# Substitutions in a nanobody designed against an NlpC/P60 domain-containing protein

Target, an NlpC/P60 domain-containing protein from Desulfobulbaceae: MIRTLLPLLLALLLSACGQKQVSYYPASTALADSGQVKQALQRHYQQWRGVPYRIGGSSQSGVDCSAFTQLTYSQLFGVNPGRSTDDQLARGRTVSRGALRPGDLVFFRTGKGKHVGIYFDDGWFVHASASKGVTASTLNRSYWDRNFIAARRY

Starting nanobody, numbered sequentially along the chain: QVQLQESGGGLVQAGGSLRLSCAASGSISGIVLMGWYRQAPGKLRELVAAITSGGITSYADSVKGRFTISRDNAKNTVYLQMNSLKAEDTAVYYCNARQFRDDTTYDYWGQGTQVTVSS

Predicted starting complex, target first:
Amino acid sequence: MIRTLLPLLLALLLSACGQKQVSYYPASTALADSGQVKQALQRHYQQWRGVPYRIGGSSQSGVDCSAFTQLTYSQLFGVNPGRSTDDQLARGRTVSRGALRPGDLVFFRTGKGKHVGIYFDDGWFVHASASKGVTASTLNRSYWDRNFIAARRY
Amino acid sequence: QVQLQESGGGLVQAGGSLRLSCAASGSISGIVLMGWYRQAPGKLRELVAAITSGGITSYADSVKGRFTISRDNAKNTVYLQMNSLKAEDTAVYYCNARQFRDDTTYDYWGQGTQVTVSS
């Protein structure tokens, strides 16, 4: 049994993430090269486009918005942003809408809930849409424009 | 469990080249990242190079232009081509694999292979 010794030992005991996973791969490393990020997102989108939306879904048979983000981030960037939209919104650094770059997470109000997508470029982002499945949508003069609430950089 | 086996380390003169290999075996489904870290005596382990399953490569600034990471998916093997080696590249090189499974991320490490660059 290996325990991390800190002055406040209880803070590092196991829960779901209780013994903090030691991550040697910084979240920002894969995301720093926008050219590679765009190319990876485009290839990934071609494999996923049209996958149907499913609440709680986490595969190509059906996926929800935060699972699509989680799987994409894990596979393309080696980063786990968390399973839920709320977890993904609570992590990363705040980014203004005018400073978006490829890979940033973009968040929206949708009815009584929240929605997340991955920014690509030129106002476009990819996401699992409840009505269209995995698709690309624009932030510019759209439903998504009016409902934008935040962006996060990992 | 994922097992990682490094090979290709050794003694080389400055300016020379080495190629490290890391073969993954076991329950390898869900590996999303493989990479190389190094640790010199008295120093912290640092990232050298990594490649994601999506094909994104990353390098430490100190090795850019000299080292190249690549992957052979059929063999579940990652390579580090190390050219123009310098004395400061002397370290134990460790392979790392990151597996994503059941909403959880797991990290696995090889035993390490010594690289020694003599002047």
């Amino acid at each position: 049994m290996i325990r991390t010794l800190l002055p406040l030992l209880l803070a590092l005991l196991l829960s779901a993430c209780g013994q903090k996973q030691v991550s040697y791969y910084p979240a920002s490393t894969a995301l720093a090269d926008s050219g590679q990020v765009k190319q990876a997102l485009q290839r990934h989108y071609q494999q996923w486009r049209g996958v149907p939306y499913r609440i709680g879904g986490s595969s190509q048979s059906g996926v929800d918005c935060s699972a699509f983000t989680q799987l994409t981030y894990s596979q393309l960037f080696g980063v786990n942003p968390g399973r839920s939209t709320d977890d993904q919104l609570a992590r990363g650094r705040t980014v203004s809408r005018g400073a978006l770059r490829p890979g940033d997470l973009v968040f929206f109000r949708t009815g009584k809930g929240k929605h997340v997508g991955i920014y690509f470029d030129d106002g476009w982002f990819v996401h699992a849409s409840a009505s269209k499945g995995v698709t690309a949508s624009t932030l510019n003069r759209s439903y998504w424009d009016r409902n934008f609430i935040a962006a996060r950089r990992y | 469990q994922v097992q990682l086996q490094e090979s290709g380390g050794g003694l080389v003169q400055a300016g020379g080249s080495l190629r490290l290999s890391c073969a993954a075996s076991g329950s390898i489904s869900g590996i999303v990242l493989m990479g190389w870290y190094r640790q010199a005596p008295g120093k912290l382990r640092e990232l050298v190079a990594a490649i994601t399953s999506g094909g994104i490569t990353s390098y430490a600034d100190s090795v850019k232009g000299r080292f190249t990471i690549s992957r052979d998916n059929a063999k579940n093997t990652v390579y580090l081509q190390m050219n123009s080696l310098k004395a400061e590249d002397t370290a134990v090189y460790y392979c790392n694999a990151r597996q994503f499974r059941d909403d959880t991320t797991y990290d696995y490490w090889g035993q390490g292979t010594q690289v020694t660059v003599s002047s």

All structures and effects come from computational prediction rather than measurement.

## Y106→F

Predicted binding after Y106→F remains comparable to that of the starting design, which stays as the template (the best design so far). Neither ring at this CDR3 position makes a steady target contact, so the tyrosine hydroxyl appears dispensable.

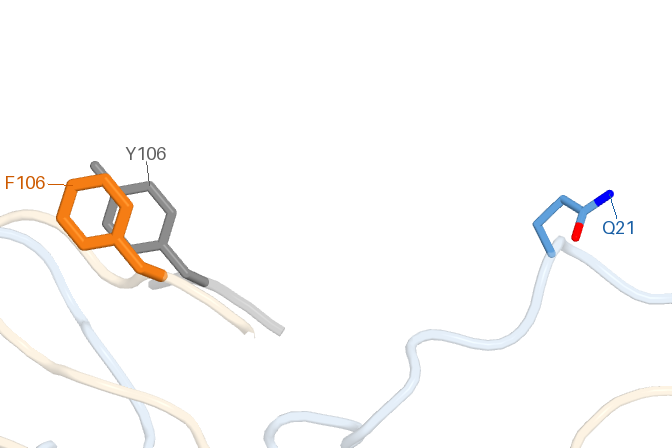
Y106→F near target Q21, with the old side chain gray, the new one orange and target residues blue. Only one of the repeated predictions is pictured each time, with dashes for its possible hydrogen bonds; only those that persist from model to model count as bonds in the text.

## G54→R + I56→E

The computed effect of G54→R + I56→E on binding is a large reduction, and the pair is dropped. In the template's CDR2, the G54 backbone hydrogen-bonds to target R43 and the Q75 backbone, while I56 packs against target A30, Q36, V37, A40 and F77. The variant has no reliable pose, so neither new charged residue can be assigned contacts or individual blame.

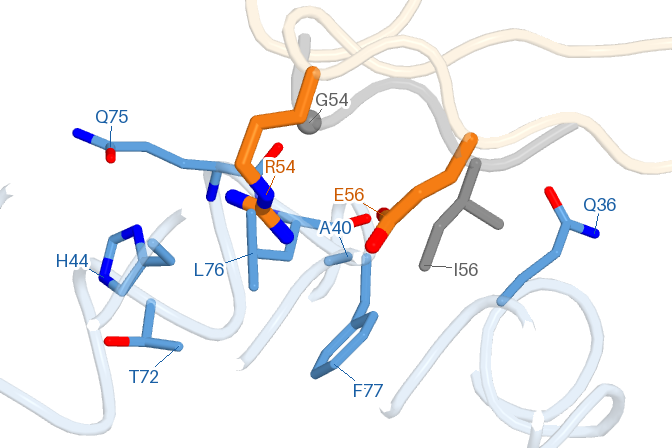
G54→R + I56→E laid onto the template's pose, near target Q36, A40, Q75 and F77.

## I56→E

The complex bearing I56→E alone is predicted to be far looser than the template's, and again its pose is uncertain. Isoleucine occupies a mostly nonpolar patch on the target's helices, where burying a carboxylate would probably be costly. This discarded substitution could account for the previous loss by itself, leaving the effect of G54→R unknown.

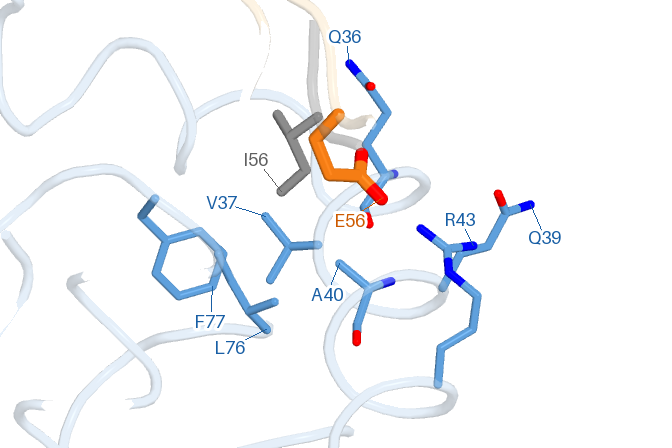
I56→E laid onto the template's pose, near target Q36, V37, A40 and F77.

## T57→I

After T57→I, the binder is expected to hold the target more tightly, and this variant becomes the template. The CDR2 residue keeps its backbone hydrogen bond to target Q36, and binder F100 gains packing against target N80. Isoleucine retains threonine's β-branching and may help seat the loop, although the local contacts do not explain the gain.

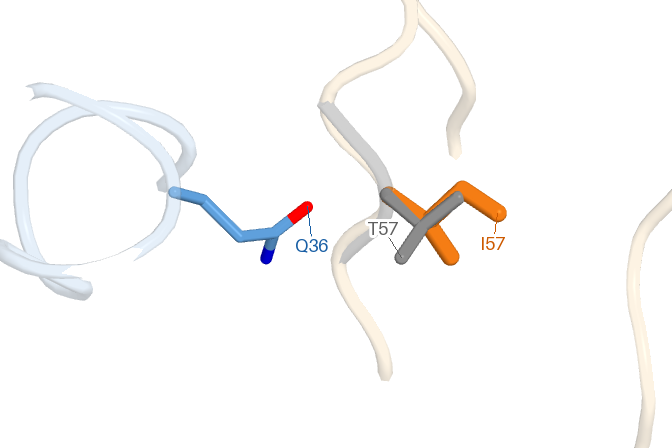
T57→I beside target Q36.

## G55→K

Modelled binding after G55→K is essentially unchanged, and the template stands. Glycine at this CDR2 position only grazes target Q36, and lysine brushes Q36 and R43. The site seems peripheral enough to tolerate a long, charged side chain without benefiting from it.

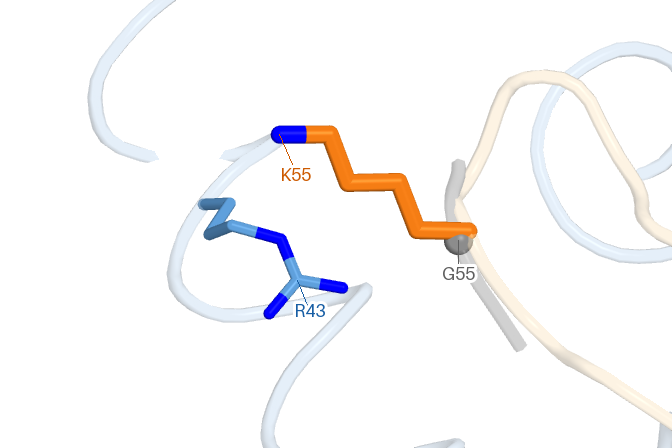
G55→K beside target R43.

## V32→G + I57→F

The predicted effect of V32→G + I57→F, judged against the template, is a reduction in binding, so neither is kept. In CDR1, glycine gives up most of valine's packing on target S74 and Q75. F57 retains the backbone bond to target Q36 and adds packing there. Meanwhile, binder F100 trades target Q70 for G78 and V79, and binder T105 loses a hydrogen bond to target N80. Removing the valine is a plausible cause, but the two effects cannot be separated.

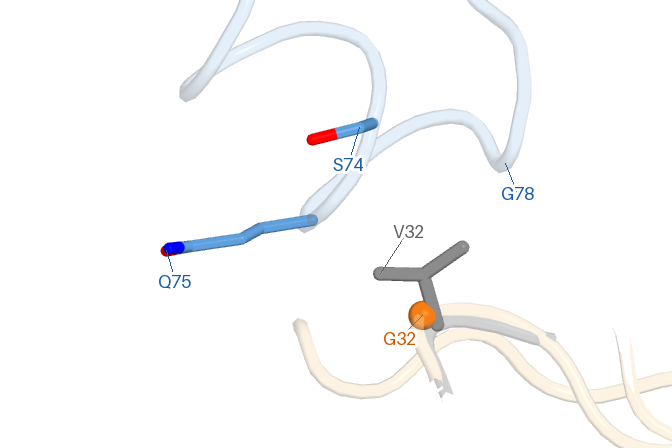
V32→G with target S74, Q75 and G78.

## T52→M + I57→R

With T52→M + I57→R, the modelled complex is much looser, and the template is retained. Methionine still packs on target L76 and F77 but lacks the hydroxyl through which CDR2 residue T52 bonds to the L76 backbone. R57 preserves the backbone bond to target Q36. The missing hydroxyl may be responsible, though the added charge could also contribute.

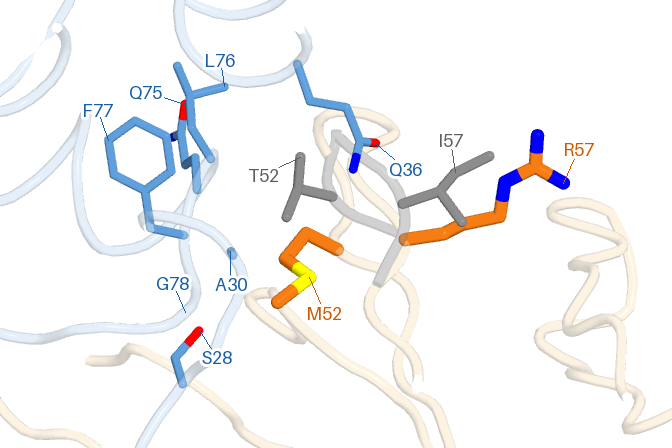
T52→M + I57→R with target Q36, L76 and F77.

## V32→N + F100→M

After V32→N + F100→M, the binder is predicted to grip far more loosely, and both are discarded. The polar asparagine keeps packing on target S74 but loses Q75. In CDR3, F100 lies against target Q70, S74 and N80, whereas methionine contacts S74, G78 and V79. Either change could weaken the fit around this helix.

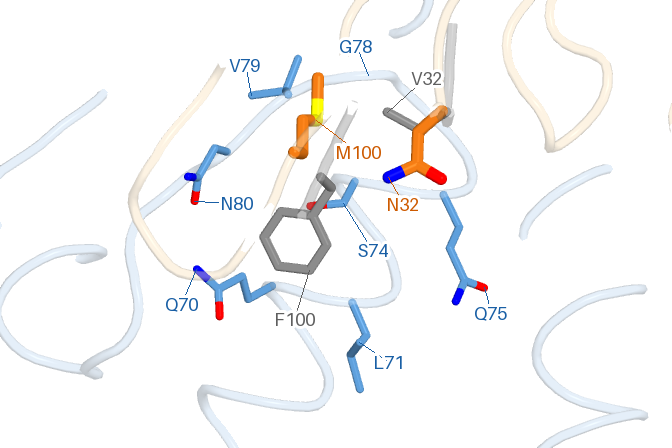
V32→N + F100→M with target Q70, S74, Q75, G78, V79 and N80.

## I56→F

Computed binding deteriorates sharply after I56→F, so isoleucine stays. The ring still packs on target A30, Q36, V37 and F77 but loses A40. Taken with the glutamate result, this suggests that the patch selects for shape as well as nonpolar character, suiting a branched aliphatic chain better than a broad ring.

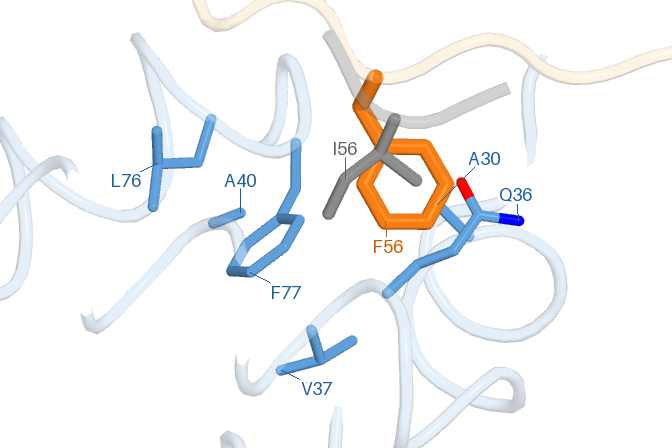
I56→F with target A30, Q36, V37, A40 and F77.

## R98→T

The modelled effect of R98→T is a large reduction in binding, and arginine is kept. From CDR3, R98 hydrogen-bonds to the backbone of target loop residue G78. Threonine, presumably too short to reach it, only skims target S23. The pose shifts and binder T105 loses its bond to target N80, suggesting that arginine helps anchor the loop.

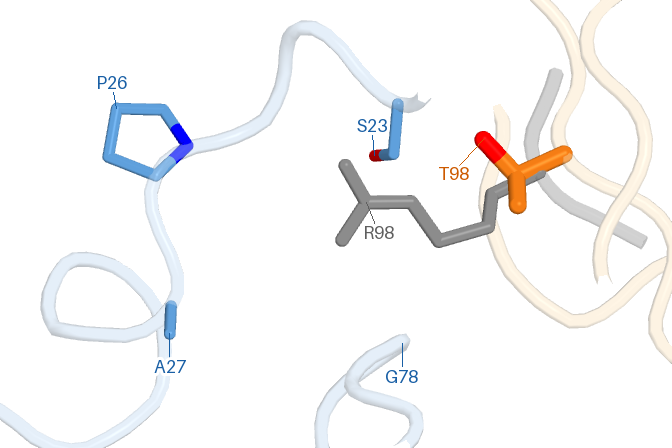
R98→T with target S23, P26, A27 and G78.

## D103→L

The complex bearing D103→L is expected to be much looser than the template's, and the variant is set aside. Leucine keeps this CDR3 position's backbone hydrogen bond to target N80 but loses aspartate's packing against target R83. The contacts alone do not show whether that loss or leucine's nonpolar bulk matters more.

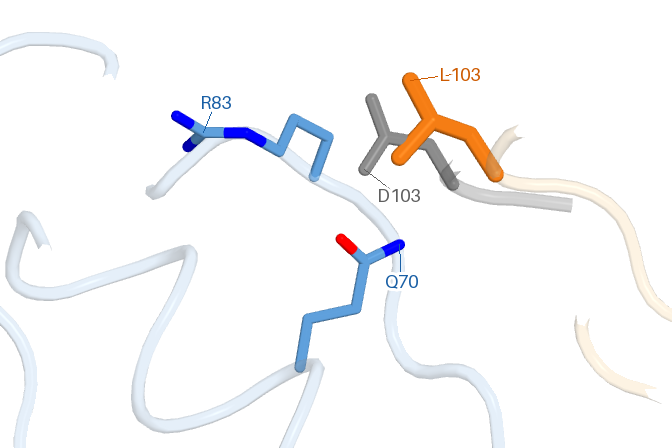
D103→L with target Q70 and R83.

## D103→G

After D103→G, the binder is predicted to hold on more tightly, making this the new template. Glycine also keeps the bond to target N80 and gives up R83, so losing R83 is unlikely to explain the leucine result by itself. The loop may instead need a backbone conformation that glycine adopts readily, aspartate tolerates and leucine resists.

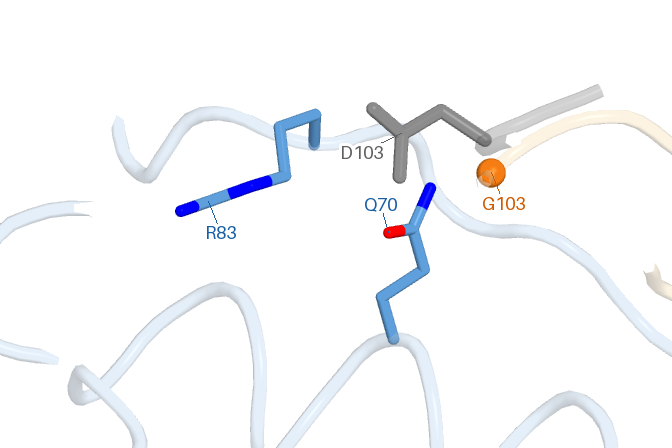
D103→G with target Q70 and R83.

## S53→Y + G54→F

Predicted binding falls steeply after S53→Y + G54→F, and neither is carried forward. Binder S53 and G54 both hydrogen-bond to the backbone of target Q75, with G54 also reaching R43. These bonds disappear: Y53 finds no stable partner, and F54 packs on target L76. The pose moves, costing binder T52 its bond to L76 and I56 its contact with V37, although G103 gains a backbone bond to target Q70. Together, the rings probably crowd this closely fitted turn.

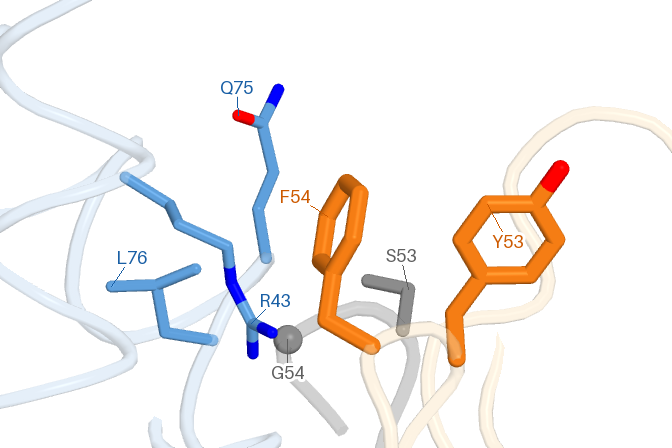
S53→Y + G54→F with target R43, Q75 and L76.

## F100→L

The computed effect of F100→L is a reduction in binding, leaving the template unchanged. Leucine retains packing on target Q70 and L71 but loses S74 and N80. Binder T52 and G103 gain hydrogen bonds to target Q75 and Q70, respectively, but I56 loses target A30 and V37, and I57 its bond to Q36. The larger ring seems to span its site better and may help keep CDR2 seated.

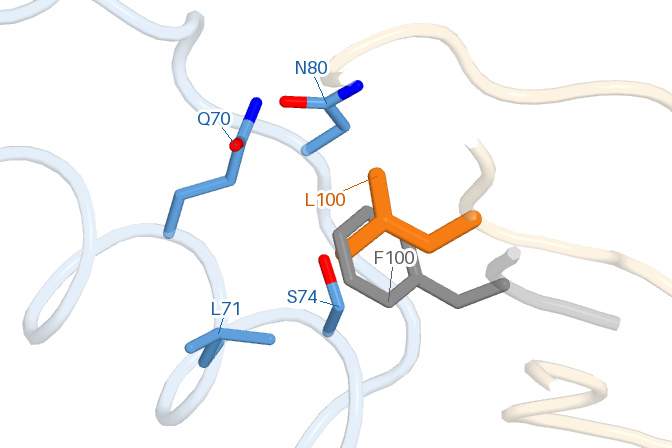
F100→L with target Q70, L71, S74 and N80.

## S53→A + T104→K

The complex bearing S53→A + T104→K is predicted to be tighter, and both substitutions enter the template. Alanine gives up serine's hydrogen bond to the target Q75 backbone, leaving only a light touch. In CDR3, lysine grazes target N80 just as threonine does. The contacts do not explain the gain, and neither substitution can be credited alone, but the serine bond appears expendable.

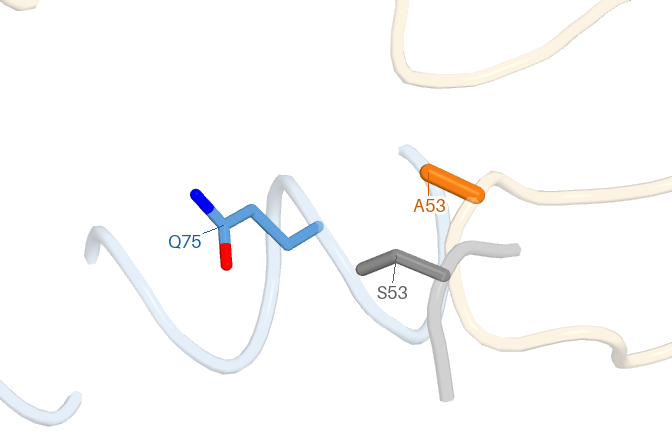
S53→A beside target Q75.

## T52→W + Y106→A

After T52→W + Y106→A, the binder is expected to hold the target far more loosely, and the template stands. Tryptophan adds packing on target T29 and A30 and bonds to the backbone of F77 instead of L76. The pose shifts: binder L33, L47, A50 and position 52 all lose target Y25, while R98 gains packing on Y25 and G78. Position 106 has no steady target contact in either form, so tryptophan's bulk is the likelier cause, although alanine could alter CDR3's shape.

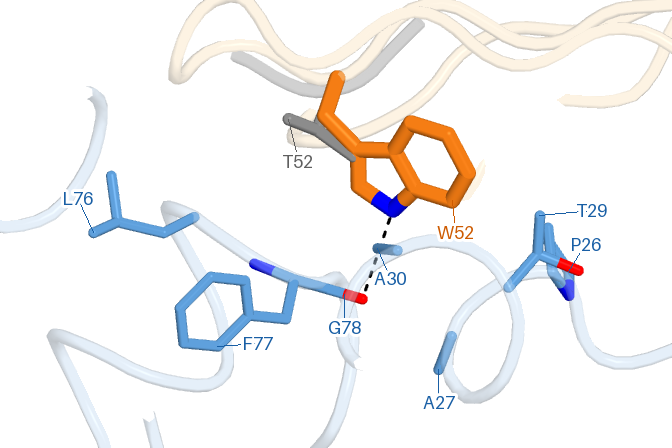
T52→W with target T29, A30, L76 and F77.

## Final design and target preferences

The best design carries S53→A + T57→I + D103→G + T104→K. It has a confidently modelled interface and is predicted to bind far better than the starting nanobody.

Final sequence: QVQLQESGGGLVQAGGSLRLSCAASGSISGIVLMGWYRQAPGKLRELVAAITAGGIISYADSVKGRFTISRDNAKNTVYLQMNSLKAEDTAVYYCNARQFRDGKTYDYWGQGTQVTVSS

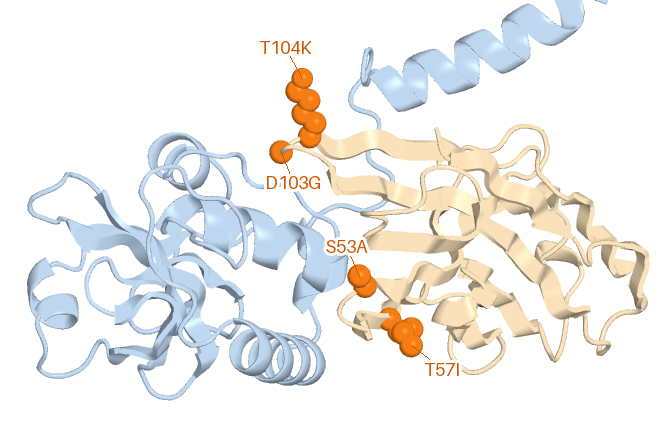
The final complex, with the target pale blue, the binder pale orange and side chains that differ from the start as orange spheres.

The predictions favor a branched aliphatic isoleucine at binder position 56 for the target's A30/V37/A40/F77 patch, an aromatic F100 across target Q70, L71, S74 and N80, and a long hydrogen-bond donor, R98, for the target G78 backbone. Paired substitutions suggest, less firmly, keeping nonpolar V32 against target S74 and Q75, and small, hydroxyl-bearing T52 against L76. Binder L33, L47, A50 and S58 surround target Y25 but remain untested.

Where the binder bonds through its backbone, the models prefer isoleucine to threonine at 57, beside target Q36, and glycine at 103, beside target N80. They tolerate lysine at 55 and phenylalanine at 106. They disfavor glutamate or phenylalanine at 56, shorter replacements at 98 and 100, leucine at 103, and the combinations that put bulky side chains at positions 52 to 54.